The binder covers a stretch of the target's strands and neighboring loops, where nonpolar side chains lie among acidic ones and a loop presents a tryptophan. The target is a DUF4926 domain-containing protein from Methylobacteriaceae, and the binder is a 79-residue minibinder.

Target sequence: MPGLFGTVSLRSDHTAWDGERVPAGASGTVVEILKDGEAYVVDIAEPFDTVATVRATELDVVVDNG

Starting binder sequence: SLPVRVTIQVREHRGREQVYAKIETEREVVVLKLTRFARALKRKGRSLSREVVERLAQEAAERGDYQAFYRQMREVVKQ

Predicted starting complex, target first:
Amino acid sequence: MPGLFGTVSLRSDHTAWDGERVPAGASGTVVEILKDGEAYVVDIAEPFDTVATVRATELDVVVDNG
Amino acid sequence: SLPVRVTIQVREHRGREQVYAKIETEREVVVLKLTRFARALKRKGRSLSREVVERLAQEAAERGDYQAFYRQMREVVKQ
Repeated sequence: MPGLFGTVSLRSDHTAWDGERVPAGASGTVVEILKDGEAYVVDIAEPFDTVATVRATELDVVVDNG
Repeated sequence: SLPVRVTIQVREHRGREQVYAKIETEREVVVLKLTRFARALKRKGRSLSREVVERLAQEAAERGDYQAFYRQMREVVKQ
């Protein structure tokens, strides 16, 4: 599970609150963790600047260099 | 009929200041990104009004329509 300020990507397409479609593979930074990790607020920089609240089941954790 | 709680959050990461409205209702927590509106207002010598954000967020939550929030914020910036 990602922590605060962890890097994540979306497993599927989402619609951001502004109505923009955010495609699978979009990546961003966790800026808030909700309901003890059931959902995450992600500040998405790629492919464009938005924010989405995403269920944990819809995230992939971007792993650092191992 | 129930109160909506709106908190304006400012966070800095990757060298960029980001501005959000966190909207808490009994059923959900919604976070909306305000950064572009704050920057557009600042270019005009203005700042985000907490009262305006709270009013628009309240209306959006009551209607279940956060796209309307963004449409109205775009109108605010145009003024």

Every structure and binding outcome here comes from computational prediction, and none is measured. Each trial makes one or more swaps in the incumbent, the best design so far, and is compared with it.

## Trial 1: V31L

Q: What happens with V31L, in the binder's third strand?

A: The modelled interface deteriorates. Binder V31 rests against target V41 and makes a backbone hydrogen bond to target W17. The leucine variant cannot be placed reliably on the target, so its contacts are unknown. The starting design stays.

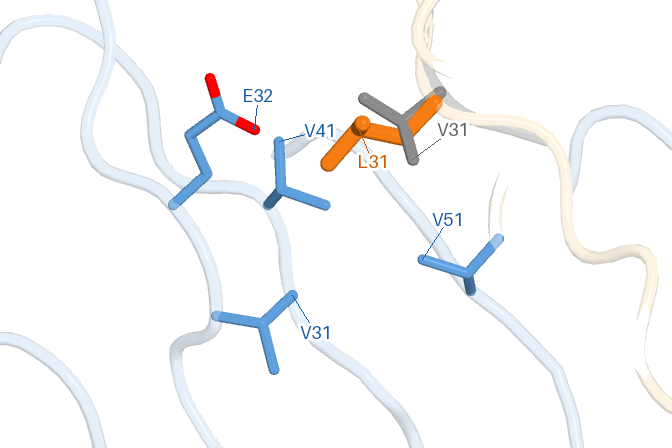
V31L laid onto the earlier design's pose, with the old side chain gray, the new one orange and target V31, E32, V41 and V51 blue. Dashes in these pictures mark polar contacts in a single prediction; the text follows the consensus of the predictions, so the two can differ.

## Trial 2: E12M, H13L, Q67R

Q: How does the binder fare with E12M and H13L in its first strand and Q67R in its third helix?

A: The set is predicted to boost binding greatly. Binder H13 lies against target V31 and D43, hydrogen-bonding to the latter. Leucine gives up that bond, keeps both neighbors and adds target F5, suggesting that a nonpolar side chain suits this patch. Position 12 has no steady contact either way, position 67 stays against target D18 and G19, and binder Y70 loses touch with target W17. No swap can be credited alone, and all three enter the new incumbent.

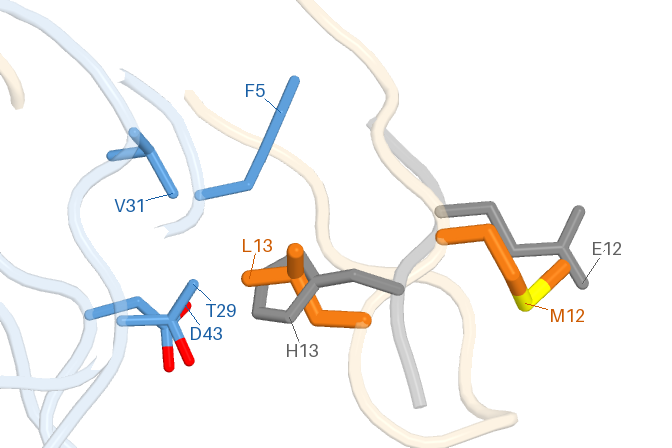
H13L and E12M, shown with target F5, T29, V31 and D43.

## Trial 3: Q9R, R14K, E17P

Q: What follows from Q9R in the binder's first strand, R14K in the next loop and E17P in the second strand?

A: The combination is computed to be strongly unfavorable and is dropped. In the incumbent, R14 hydrogen-bonds to target T29 and forms a salt bridge with target D43, Q9 grazes target E32, and E17 has no lasting contact. The variant has no dependable placement. Lysine may replace arginine poorly, or proline may disrupt the strand, but the effects cannot be separated.

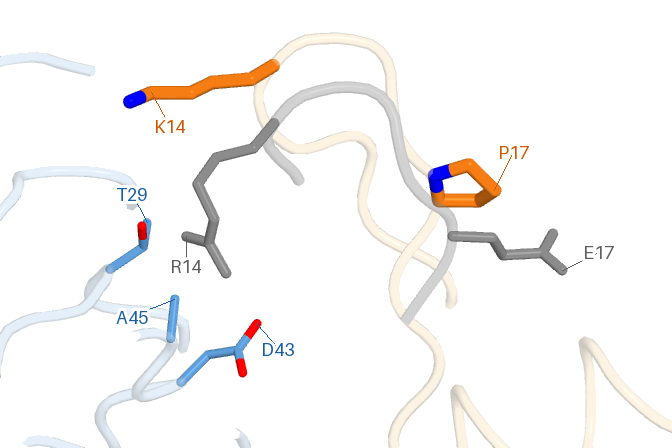
R14K and E17P, shown with target T29, D43 and A45.

## Trial 4: K22R

Q: What does K22R do in the binder's second strand?

A: The modelled interface improves, and R22 is carried forward. Lysine and arginine both lie against target E32 and form a salt bridge with it, so the contacts do not explain the gain. Arginine's broader charged group may meet the carboxylate more comfortably.

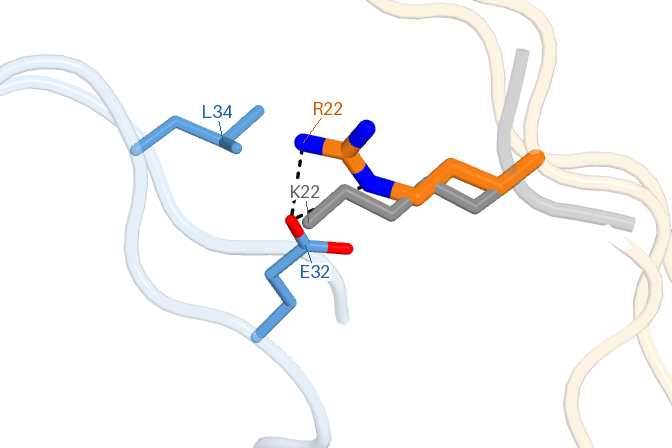
K22R, shown with target E32 and L34.

## Trial 5: R11Y, R14K, L32M

Q: What comes of combining R11Y in the binder's first strand, R14K in the loop and L32M in the third strand?

A: These swaps are predicted to diminish binding, so the incumbent stays. Binder R11 touches target V31 and hydrogen-bonds to its backbone, whereas tyrosine touches target F5 and V31 without that bond. Position 14 only brushes target T7 and T29 in both designs. Position 32 remains in faint contact with target W17 and V51, now also D18, and binder L13 gains target T29. The lost hydrogen bond is a plausible cause, though it is not isolated.

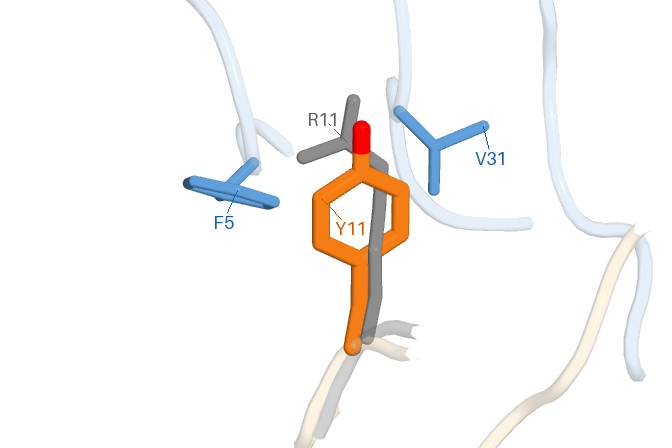
R11Y, shown with target F5 and V31.

## Trial 6: V30F

Q: How does V30F, in the binder's third strand, compare with the incumbent?

A: The modelled interface deteriorates sharply, and valine is retained. Both side chains sit against target W17, while binder E28 loses its contact with that tryptophan in the variant. The larger ring may crowd the arrangement there.

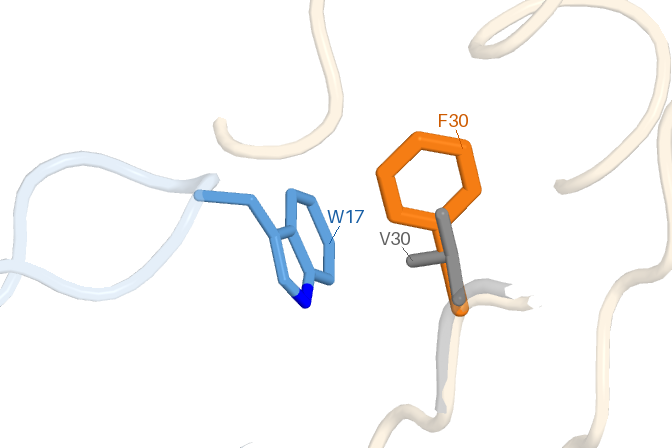
V30F, shown with target W17.

## Trial 7: V31L

Q: What does the third-strand swap V31L do in the present incumbent?

A: It is computed to be unfavorable, as in the starting design, and is discarded. Either residue meets target V41, so the contacts offer no explanation. Compact, beta-branched valine may suit the strand and the available space better.

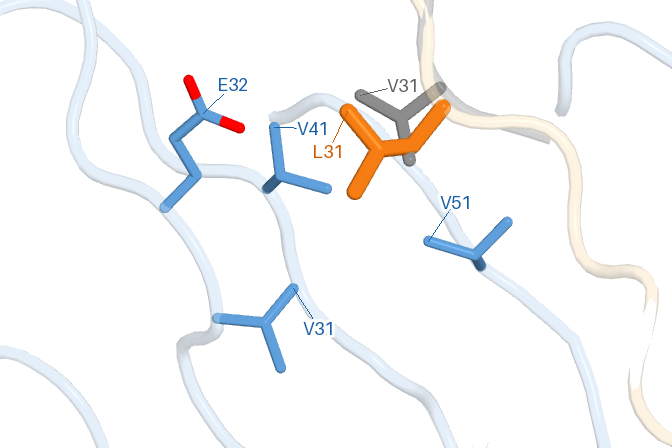
Binder swap V31L, shown with target V31, E32, V41 and V51.

## Trial 8: Y70I

Q: What is the effect of Y70I in the binder's third helix?

A: This swap is computed to be favorable and joins the incumbent. Isoleucine leans on target D18 just as tyrosine does. A smaller aliphatic side chain may fit more easily beside that loop, though no new contact accounts for the gain.

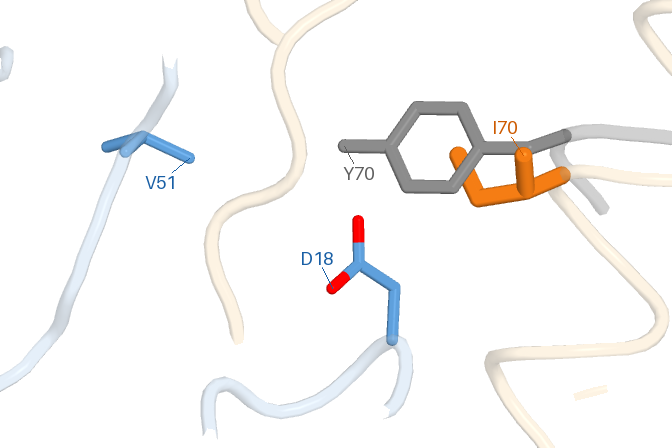
Y70I, shown with target D18 and V51.

## Trial 9: L13Y

Q: How does the binder respond to L13Y in its first strand?

A: Predicted binding diminishes greatly, so leucine stays. Tyrosine keeps leucine's contacts with target F5, V31 and D43, reaches T29 and hydrogen-bonds to D43. Binder V31 also gains target V51, and binder L32 settles against target W17 and D18. These added contacts do not explain the loss, but the bulky ring may push the binder into a poorer fit.

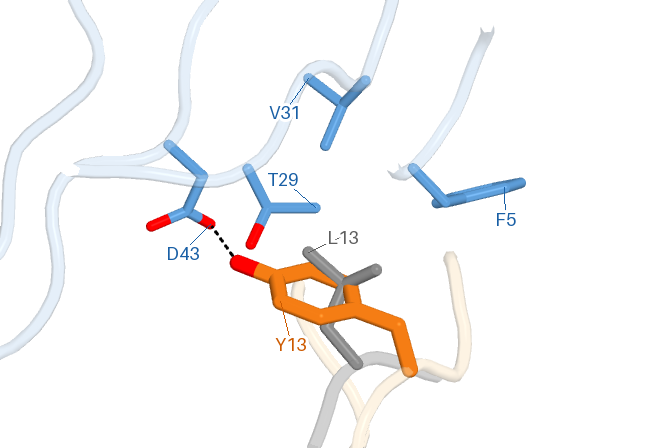
L13Y, shown with target F5, T29, V31 and D43.

## Trial 10: Q9R

Q: What does Q9R, in the binder's first strand, do on its own?

A: The modelled interface is about as good as before, and the incumbent stands. Glutamine's glancing contact with target E32 becomes a salt bridge. It may add little because binder R22 already pairs with that glutamate.

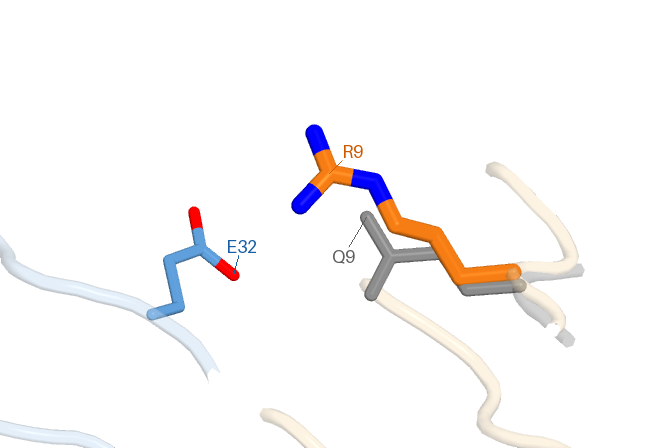
Q9R, shown with target E32.

## Trial 11: E28W, V29I, V31G

Q: What happens when E28W in a binder loop accompanies V29I and V31G in the third strand?

A: Together they are computed to be highly unfavorable, and none is kept. In the incumbent, E28 touches target W17, V29 meets target L34, and V31 meets target V41. The variant's position on the target is uncertain. Glycine removes a nonpolar side chain and tends to destabilize strands, making it a reasonable suspect, though the other swaps may contribute.

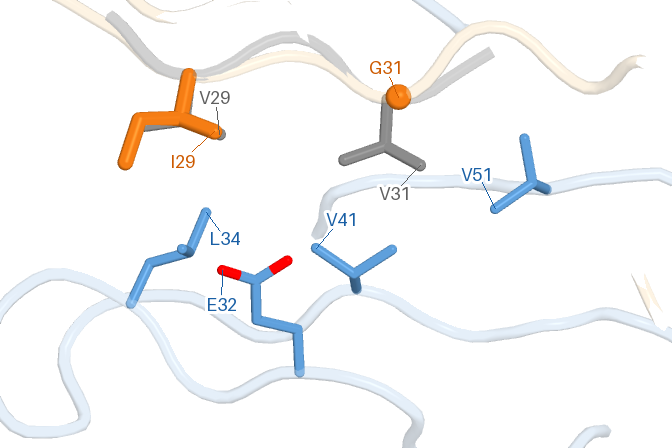
V31G and V29I laid onto the earlier design's pose, with target E32, L34, V41 and V51.

## Trial 12: L32H

Q: How does L32H fare in the binder's third strand?

A: It is predicted to diminish binding substantially, and the incumbent is unchanged. Leucine only skims target W17, D18 and V51, while histidine presses against W17 and D18. The polar ring may crowd this loop or disturb the binder's own packing, but the contacts leave the cause open.

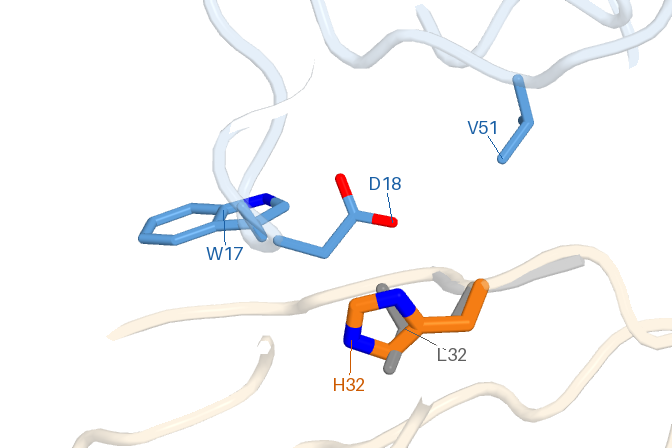
L32H, shown with target W17, D18 and V51.

## Trial 13: R67K

Q: What results from R67K in the binder's third helix?

A: Predicted binding is essentially unchanged, and arginine remains. Both residues lie along target D18 and G19, suggesting that either long, positive side chain suits this acidic loop.

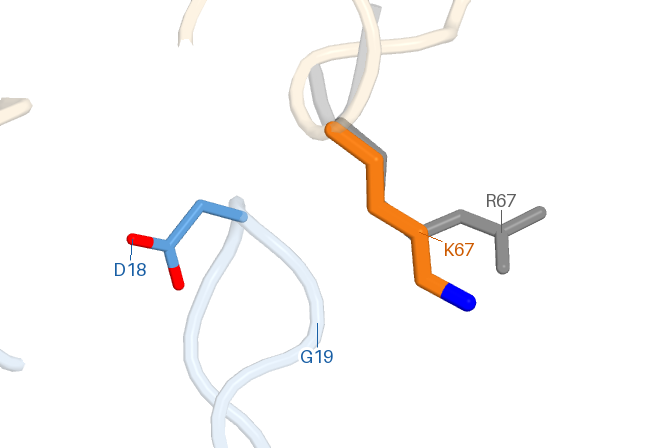
R67K, shown with target D18 and G19.

## Trial 14: L13R

Q: What is the outcome of L13R in the binder's first strand?

A: The modelled interface deteriorates markedly, and the swap is dropped. Arginine touches and hydrogen-bonds to target T29 and forms a salt bridge with target D43, but abandons leucine's contacts with target F5 and V31. Binder R14 meanwhile loses its own bonds to T29 and D43. The new arginine appears to take over its neighbor's partners while leaving the nonpolar patch uncovered.

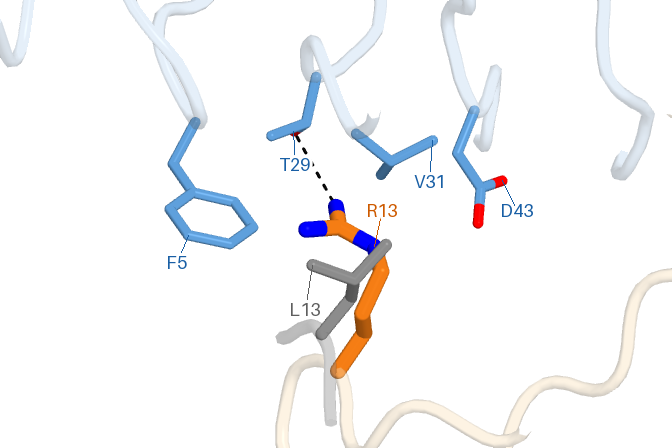
L13R, shown with target F5, T29, V31 and D43.

## Trial 15: M12R

Q: What does M12R do in the binder's first strand?

A: It is computed to be roughly neutral, so methionine stays. Neither residue makes sustained contact with the target, which probably explains the tolerance.

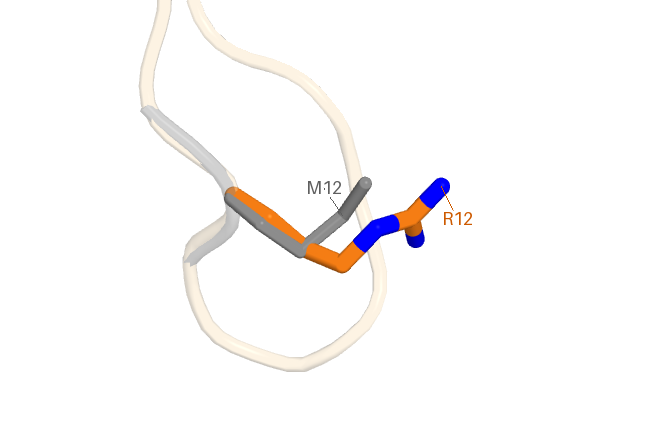
M12R, with no target residue near enough to be drawn.

## Trial 16: K33Y, Y66F, R67N

Q: How does the binder fare with K33Y in its third strand and Y66F and R67N in its third helix?

A: Predicted binding diminishes steeply, and the incumbent holds. Binder K33 forms salt bridges with target D43 and D49 and lies along target D49, T50 and V51. Binder Y66 meets target W17, and R67 meets target D18 and G19. No trustworthy arrangement emerges for the variant. Losing the positive charge between the aspartates is a likely contributor, but K33Y is not tested alone.

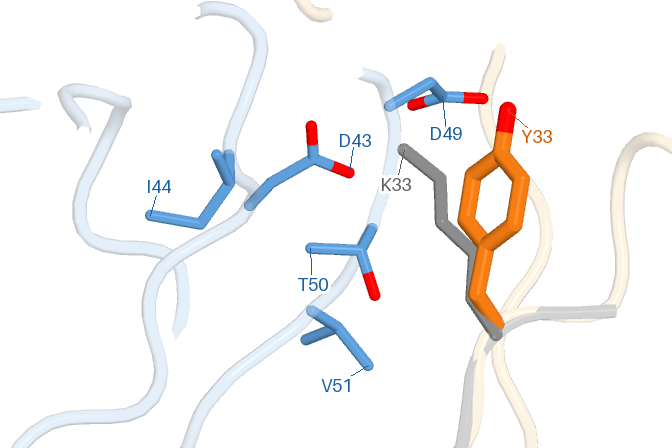
K33Y laid onto the earlier design's pose, with target D43, I44, D49, T50 and V51.

## What this target wants

The best design carries E12M, H13L, K22R, Q67R and Y70I. Its modelled interface is confidently predicted and greatly improved over the start.

Final binder sequence: SLPVRVTIQVRMLRGREQVYARIETEREVVVLKLTRFARALKRKGRSLSREVVERLAQEAAERGDYRAFIRQMREVVKQ

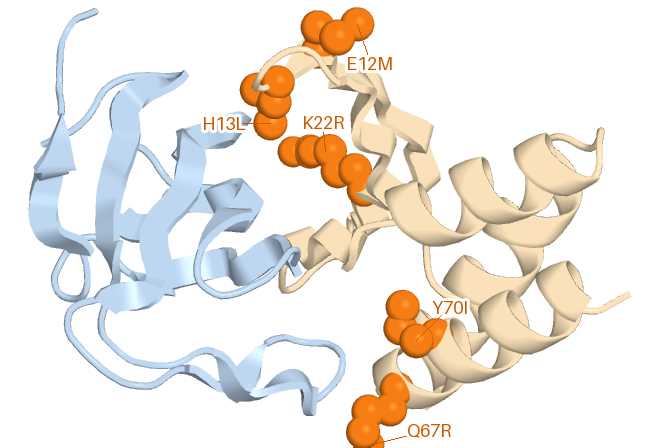
The whole final complex, with the target pale blue, the binder pale orange and side chains that differ from the start as orange spheres.

The predictions favor modestly sized nonpolar side chains across the target's nonpolar patches: binder L13 on target F5 and V31, binder V30 on target W17, and binder V31 on target V41. They also prefer leucine to histidine at binder position 32, and isoleucine to tyrosine at 70. Binder V29 covers target L34, and binder E28 and Y66 touch target W17, though none of these is varied alone.

Around that packing, the favored design meets acidic residues with positive or polar ones. Binder R22, preferred to lysine, pairs with target E32. Binder R14, Y20 and K33 engage target D43, with K33 also reaching target D49, and binder R11 hydrogen-bonds to the backbone of target V31, although their individual contributions are untested. Arginine and lysine serve about equally at binder position 67, and positions 9 and 12 tolerate arginine without benefit.

The predictions disfavor larger side chains at binder positions 30 and 31, tyrosine or arginine at 13, and the combinations that put proline or glycine into a strand or remove K33. An added hydrogen bond or salt bridge does not by itself boost predicted binding here, and fit appears to matter more.